# Pairing a minibinder with a glycosyltransferase strand

How does a small protein hold a surface that mixes backbone hydrogen-bonding groups, greasy side chains and polar loops? Each polar group it buries needs a partner to replace water, while the nonpolar patches need a matching shape. The target here is a family 2 glycosyltransferase from Pseudomonadota, and the binder has 87 residues.

Target sequence: MLNGKKIVVVMPAYNAEQTLRCTYEEIPHAIVDDVILVDDKSSDATAQVSKELGISTILHDHNLGYGGNQKTCYQAALQKGADIVIMLHPDYQYTPKLITAMASLISEG

Starting binder: SNKRKALAILGSIAVILLAKENNVERVRRVIALNLNMLEAKLGKLSPEYKRIIEEAKKELKKIKSKEEMVDLFFDAREALYEEAEKQ

Predicted structure:
């Protein structure tokens, strides 16, 4: 929650078993109200790692591709009542540091 | 390679969207912000990335529905990803 806005992070995932934990741990959980992962029929342990981390996990029964996975993520965030949707691929590099700054600017209106 | 760089950029840039915003022009500005961030990172890697993003910006100006603006943005990211896979 930031400035009265509900913030949902969604993670469109495909074969992210090695980077998911680091990506999740970098999320600013103090302001993020929900985290949802959508697994696009990964062949590795991505879905298992997500469940071990306690992430709300949606499983595709077949690979919908990059765009299809993102659309499922967005719809899941809407169903959670998000005001602000932050989409973060669990392929950690530089992105989590900016979430708070960007959400702050956008939440002010 | 430019392919590897483009895929890393697409996978690492956070996307921020407004879900309950009633002001359609505010939604348009946020989608434009997301497209501008992609262009800043991808546009110098290949003219095809720049072309895809510029066409999305042009179409964004015409769309009046918040839902269509979000769909446009995801379609643009899909096109960028498909282009990166070709290179």
């Amino acid at each position: 929650m930031l400035n009265g806005k509900k913030i949902v992070v969604v993670m469109p995932a495909y074969n992210a078993e090695q980077t998911l934990r680091c990506t999740y741990e970098e999320i600013p959980h103090a302001i993020v109200d929900d985290v949802i992962l959508v697994d696009d029929k990964s062949s590795d342990a991505t879905a298992q790692v997500s469940k071990e981390l306690g992430i709300s996990t949606i499983l595709h029964d077949h690979n919908l591709g990059y765009g299809g996975n993102q659309k499922t993520c967005y719809q899941a965030a809407l169903q959670k009542g998000a005001d602000i949707v932050i989409m973060l691929h669990p392929d950690y590099q530089y992105t989590p540091k900016l979430i708070t700054a960007m959400a702050s600017l956008i939440s002010e209106g | 390679s430019n392919k590897r760089k483009a895929l890393a950029i697409l996978g690492s840039i956070a996307v921020i969207l407004l879900a309950k915003e009633n002001n359609v022009e505010r939604v348009r500005r946020v989608i434009a912000l997301n497209l501008n961030m992609l262009e800043a990172k991808l546009g110098k890697l290949s003219p095809e990335y720049k072309r895809i993003i510029e066409e999305a910006k042009k179409e964004l100006k015409k769309i009046k529905s918040k839902e269509e603006m979000v769909d446009l943005f995801f379609d643009a990211r899909e096109a960028l990803y498909e282009e990166a896979e070709k290179q």

Nothing here is measured: every structure and every effect on binding is a model's prediction.

At the start, binder residues 15 to 19 run alongside target D83, V85 and M87, backbone to backbone. The binder's fourth helix covers target Y66, Q70 and Y74. Each trial mutates the incumbent, the best design so far.

## Trial 1: A14P+V70M+F74I

Would I regret ordering A14P+V70M+F74I? Not really; predicted binding is about the same, and the starting design stays.

In the binder's strand, P14 reaches target I99. In its fourth helix, M70 keeps valine's contact with target Y74, while I74 trades target Y74 and M87 for G67 and K71. Gains and losses may cancel.

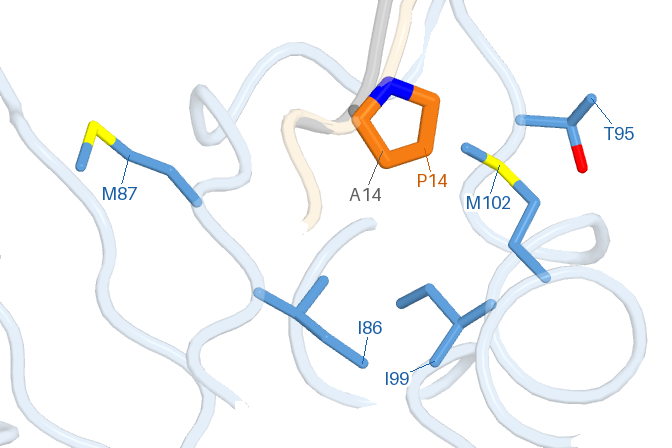
A14P, with the old side chain gray, the new one orange, and target residues including I86, M87 and I99 blue. Each close-up shows one of several predicted models, with close polar atoms joined by dashes; a bond that most other predictions lack is treated as absent in the text.

## Trial 2: L10K+V30R

Would L10K+V30R tighten or loosen the grip on the target? Loosen it, the model predicts, so the incumbent stays.

Binder K10, in the first helix, forms a salt bridge with target D91, and R30, in the second, meets target I106. However, the binder shifts and its V15 loses backbone pairing with target M87, which may outweigh the new charge pair.

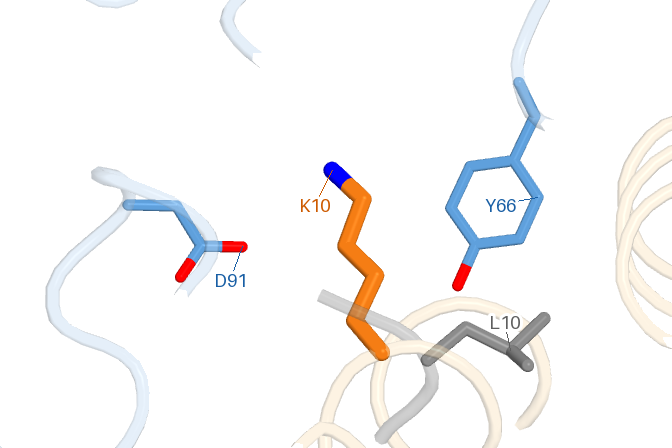
L10K with target Y66 and D91.

## Trial 3: A19H+V70M

Where does A19H+V70M belong: stronger binder, weaker binder or no change? Weaker binder, by prediction, and it is dropped.

Just past the binder's strand, H19 reaches target L78 but gives up alanine's contact with A82 and backbone bond to D83. Binder M70 still touches target Y74, so the lost pairing is the likelier cause.

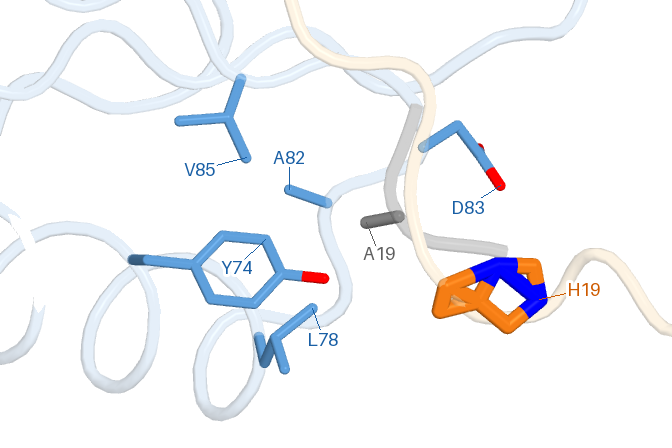
A19H with target L78, A82 and D83.

## Trial 4: L10I+A14S+F74V

In the model, does L10I+A14S+F74V tighten or loosen the complex? It loosens it, and the incumbent remains.

Binder S14 gains a hydrogen bond to the backbone of target M87, but I10 loses the backbone bond to target Y66. The small V74 touches target G67, Q70 and K71, leaving Y74 and M87. One polar bond may not repay these losses.

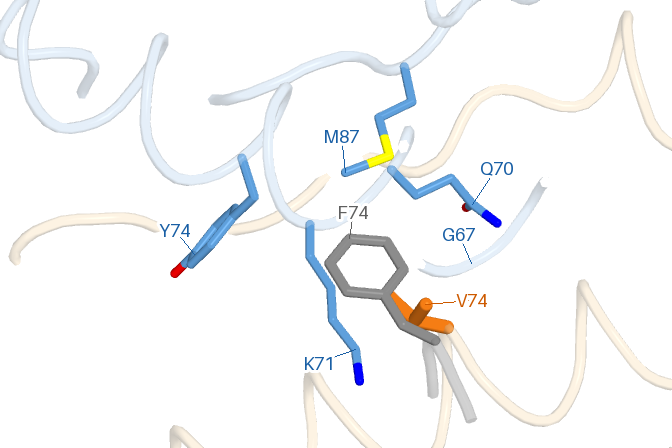
F74V with target G67, Q70, K71, Y74 and M87.

## Trial 5: L10N+E78F

What happens to binding if I introduce L10N+E78F? It is predicted to stay put, so neither mutation is kept.

Binder N10 exchanges the bond to target Y66 for hydrogen bonds to H89 and D91, natural partners for an amide. On the binder's fourth helix, F78 settles against target Y66. The new contacts bring no evident net gain.

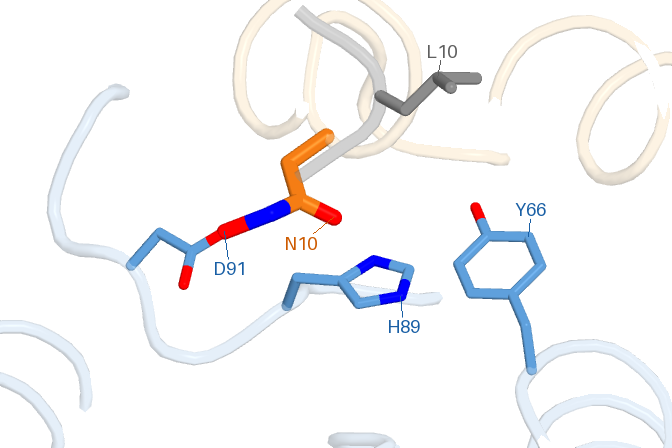
L10N with target Y66, H89 and D91.

## Trial 6: A19L+F74Y+Y81F

Is A19L+F74Y+Y81F an order I would regret? Probably; predicted binding gets worse, and the incumbent holds.

Binder L19 keeps its backbone bond and spreads onto target Y74, A77, L78 and V85. The binder's new tyrosine retains phenylalanine's partners, and its F81 adds target H89. These richer contacts do not explain the decline.

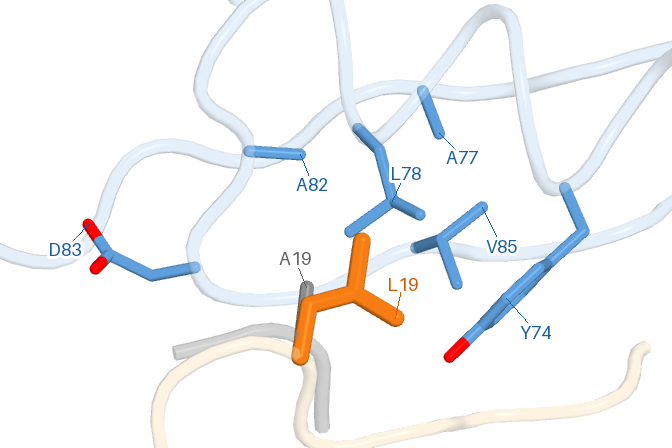
A19L with target Y74, A77, L78, A82 and V85.

## Trial 7: L10K+L17P

Would the grip tighten or loosen with L10K+L17P? It is expected to loosen, so the pair is discarded.

Proline has no backbone NH to donate, which probably explains why binder position 17 stops pairing with target V85. It also leaves target Y74. The binder shifts, its A14 replaces V15 opposite target M87, and its K10 lies against target Y66 and H89.

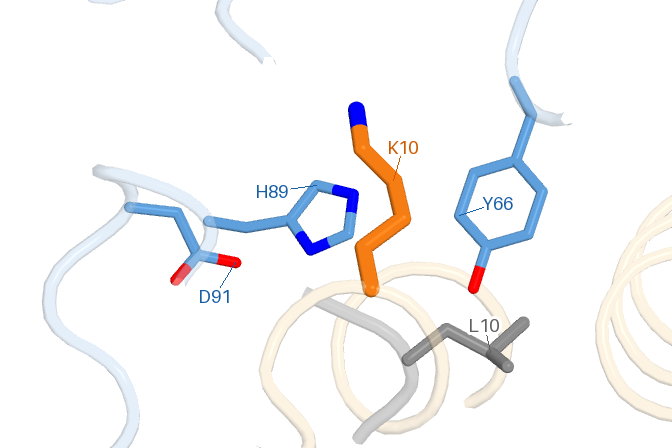
L10K with target Y66, H89 and D91.

## Trial 8: L18F+E78S

Stronger, weaker or unchanged: which describes L18F+E78S? About unchanged in the model, and the incumbent stays.

On the binder's strand, F18 keeps target I106 and adds I84, suggesting room for a larger hydrophobic group. Binder S78, like the glutamate before it, only grazes target G67.

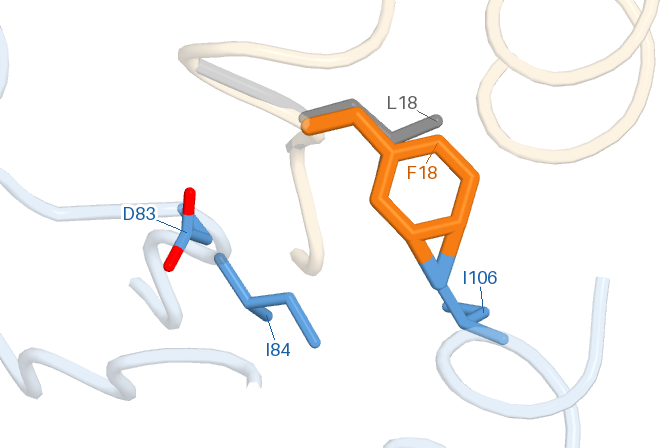
L18F with target D83, I84 and I106.

## Trial 9: L17Q+K20M

Does L17Q+K20M tighten or loosen the modelled complex? It loosens it greatly and is rejected.

In the incumbent, L17 rests on target Y74 and K20 bonds to the backbone of target G81. The variant cannot be placed reliably, so its contacts are unknown. A polar glutamine on a hydrophobic patch and the loss of lysine's amine are both plausible costs.

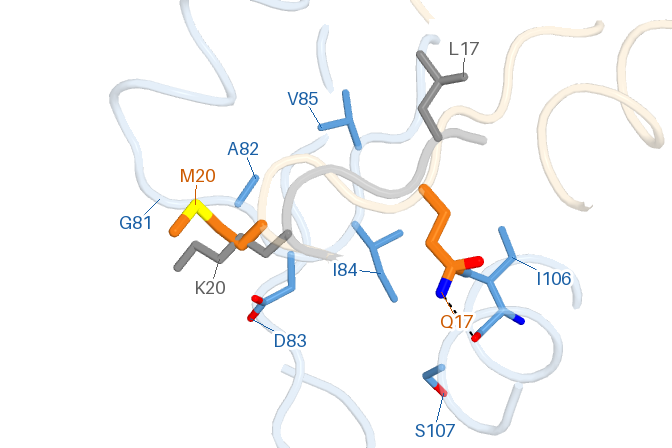
L17Q+K20M with target G81, A82, D83 and V85.

## Trial 10: V15R+A19S

Suppose V15R+A19S goes in: what happens to binding? Predicted binding falls sharply, leaving the incumbent in place.

Binder V15 and A19 ordinarily pair with target M87 and D83. The model finds no trustworthy arrangement for the variant, so it is only a guess that a long, charged arginine fits poorly in the paired strand.

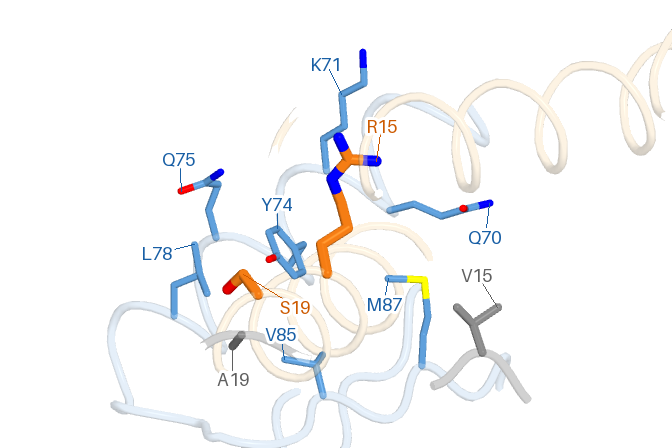
V15R+A19S laid onto the earlier design's pose, with target Q70, Y74, L78 and M87.

## Trial 11: I9T+I13M+I16V

Would ordering I9T+I13M+I16V be cause for regret? No, predicted binding improves greatly, and this becomes the incumbent.

The smaller V16 in the binder's strand still touches target M102 and I106. Neither T9 in the first helix nor M13 in the following loop makes a lasting target contact. Further along, the backbones of binder L18 and K20 gain hydrogen bonds to target Y74 and A82. The strand may seat better, though no single mutation can be credited.

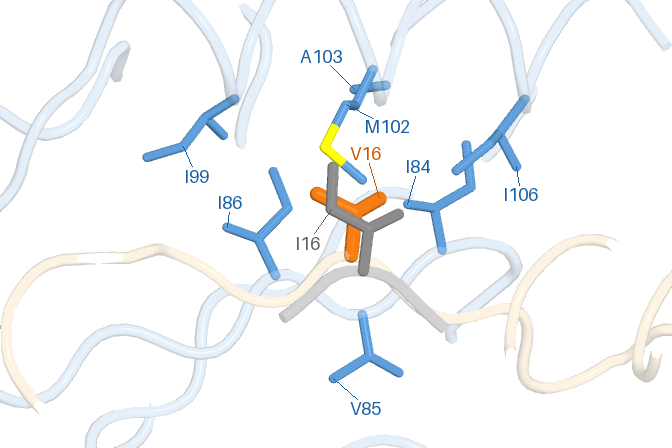
I16V with target I86, M102 and I106.

## Trial 12: L17F+L18A

Would L17F+L18A firm up or relax the grip? Relax it considerably, the model says, so it is set aside.

Binder F17 keeps its backbone pairing and lies against target Y74 and V85. A18, however, hardly reaches target I106, which leucine covers, and binder K20 loses its bond to target A82. Uncovering that hydrophobic patch is a likely cost.

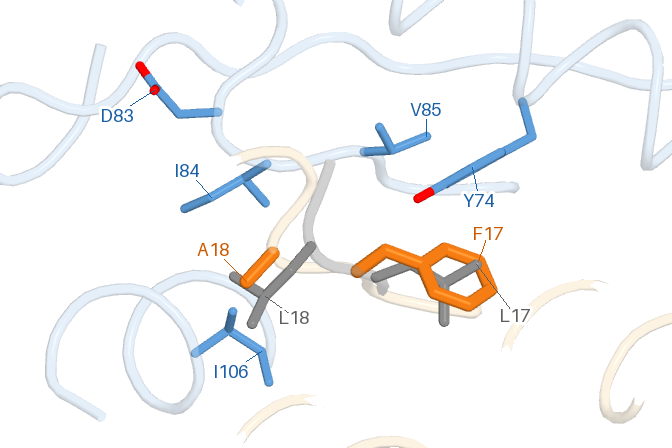
L17F+L18A with target Y74, V85 and I106.

## Trial 13: L10I+A14P

Which bin takes L10I+A14P: stronger, weaker or no change? Much weaker, as computed, and the incumbent stands.

Binder I10 keeps the bond to target Y66 and leans on that residue, while P14 meets target Y94 and L98. Elsewhere, binder K20 and E78 lose hydrogen bonds to target A82 and G67. Local gains may come at the expense of the wider fit.

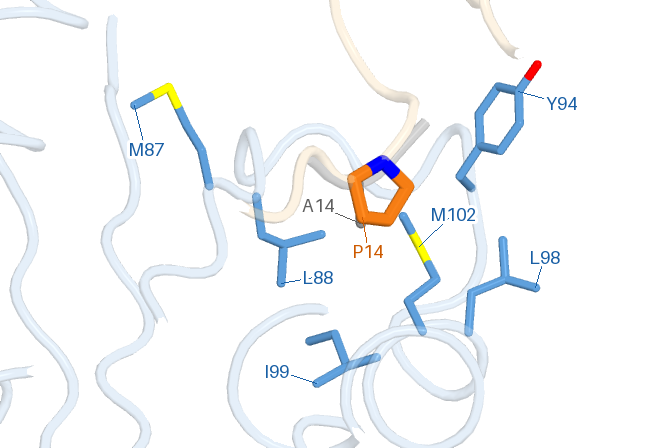
A14P with target Y94, L98 and I99.

## Trial 14: L17F+E67K+E78A

Is the computed complex tighter or looser with L17F+E67K+E78A? Far looser, so nothing carries forward.

Binder F17 again touches target Y74 and V85. On the fourth helix, K67 merely brushes target Q75, and A78 cannot make glutamate's hydrogen bond to the backbone of target G67. Binder residues 18 to 20 also lose contacts, so the cause may be shared.

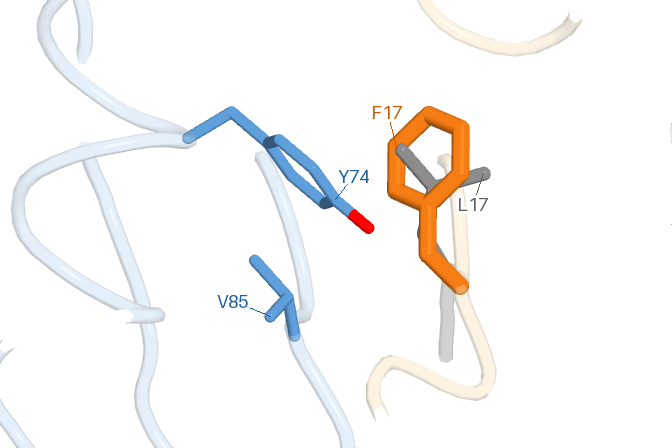
L17F with target Y74 and V85.

## Trial 15: L17F+R77K

If I introduce L17F+R77K, how does binding respond? It is predicted to increase, making this the new incumbent.

Binder F17 adds side-chain contact with target V85. On the fourth helix, K77 hydrogen-bonds to target Q70 and H89, where arginine bonds to Y66 and Q70. Binder G11 gains backbone pairing with target D91 and Y92, perhaps outweighing losses at binder residues 18 to 20. L17F also appears in trials 12 and 14, so its companions evidently matter.

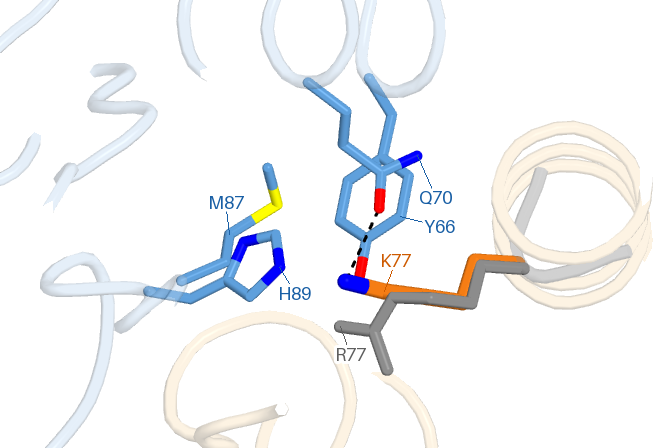
R77K with target Y66, Q70, M87 and H89.

## Trial 16: A8L+L10I

Might I regret ordering A8L+L10I? Probably; modelled binding gets much worse, and the incumbent is retained.

In the binder's first helix, L8 touches target Y92 as alanine does, but I10 nearly lets go of target Y66. Binder G11 and M13 lose their backbone bonds to the target loop spanning H89 to Y92. Isoleucine branches close to the backbone and may distort this stretch, though it is never tried alone.

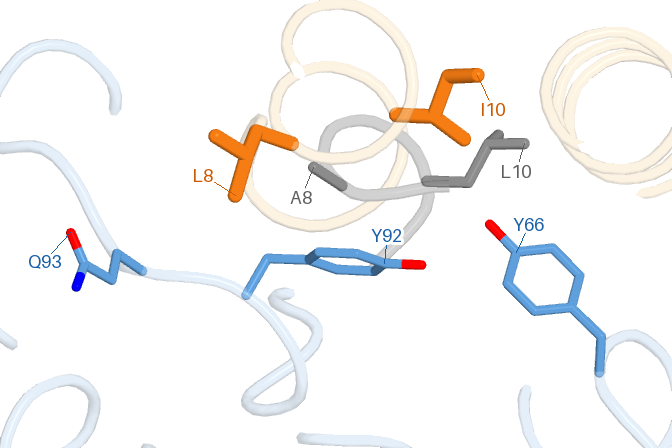
A8L+L10I with target Y66, Y92 and Q93.

## Trial 17: F74L+K77T

Would F74L+K77T tighten or loosen the hold on the target? Tighten it, by prediction, and the variant takes over as incumbent.

Both fourth-helix side chains shrink. Binder L74 keeps target Q70 and M87 and trades Y74 for K71. Binder T77 retains target Y66 and the hydrogen bond to Q70 but releases H89, which gains contacts from binder L10 and M13. Less bulk may let the neighbouring segments settle.

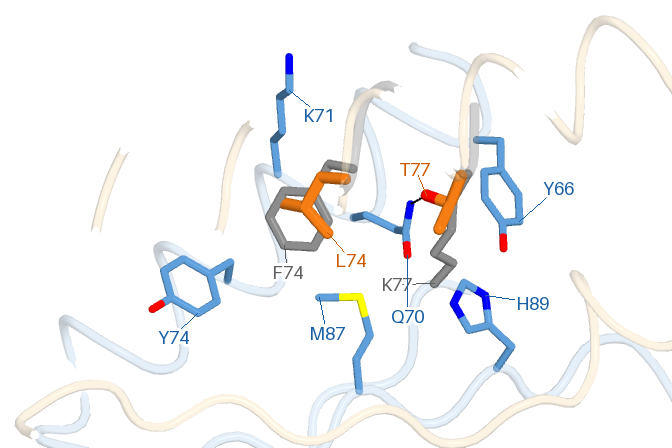
F74L+K77T with target Y66, Q70, K71, M87 and H89.

## Trial 18: A8P+F17H

In the model, does A8P+F17H draw the complex tighter or loosen it? It loosens it markedly and is not adopted.

Binder H17 loses phenylalanine's contacts with target Y74, V85 and M87, along with its backbone pairing. Binder P8 touches target D91 instead of Y92, and G11 loses its bond to that aspartate. A polar ring in a greasy site and a proline in a helix could both contribute.

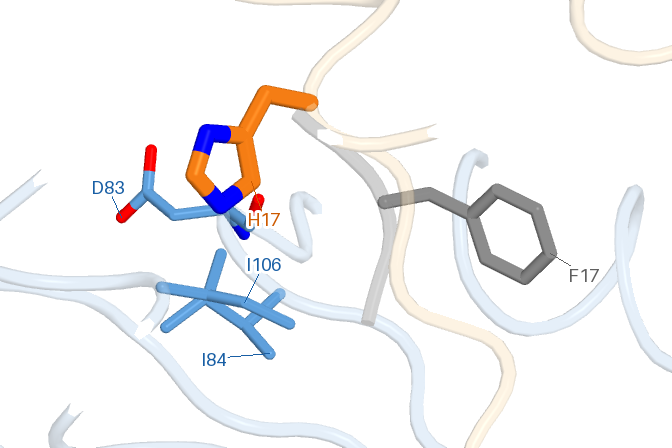
F17H, with the old binder laid onto the new pose, beside target D83, I84 and I106.

## Trial 19: L7N+A14V+L18H

What becomes of binding once L7N+A14V+L18H is introduced? It decreases steeply in the prediction, and the incumbent stays.

Binder positions 7 and 14 only skim the target before and after, and H18 still meets target I106. Binder K20 gains a salt bridge to target D83 but no longer rests on G81 and A82, while binder L10 loses its bond to target H89. Histidine may be too polar for position 18, though its effect is not isolated.

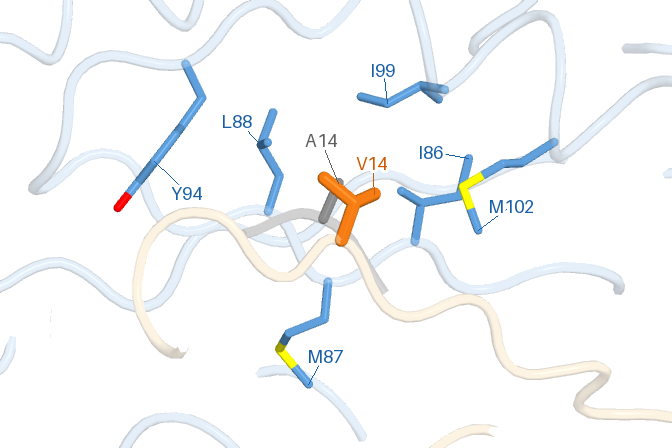
A14V with target I86, M87, L88, I99 and M102.

## The resulting design

The best design comes from trial 17. It carries I9T+I13M+I16V+L17F+F74L+R77T relative to the start and is predicted to bind far better, with a confidently modelled interface.

Final binder: SNKRKALATLGSMAVVFLAKENNVERVRRVIALNLNMLEAKLGKLSPEYKRIIEEAKKELKKIKSKEEMVDLFLDATEALYEEAEKQ

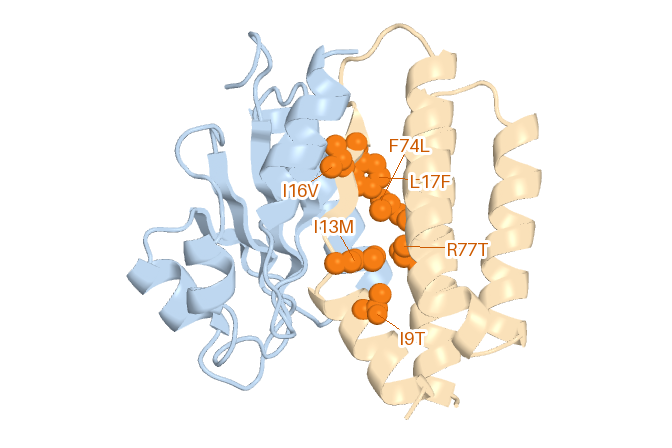
The whole final complex, with the target pale blue, the binder pale orange and side chains that differ from the start as orange spheres.

## What this target wants

The predictions favor a binder whose residues 15, 17 and 19 pair with the backbone of target M87, V85 and D83, extended by binder G11 and M13 along the target's H89 to Y92 loop. Hydrophobic side chains flank this pairing: valine at binder position 16 against target M102 and I106, phenylalanine at 17 against target Y74, V85 and M87, and leucine or perhaps phenylalanine at 18 against target I106.

On the binder's fourth helix, they favor leucine at 74 together with threonine at 77, a compact hydrogen-bond partner for target Q70. Binder L10 and Y81 cover target Y66, and binder D75 forms a salt bridge with target K71.

Because the mutations come in groups, the warnings are inferences. The predictions lean against proline or polar residues at binder position 17, alanine or histidine at 18, arginine at 15, isoleucine or lysine at 10, and replacing A19. They also discourage accepting a new salt bridge at the price of the strand's backbone pairing.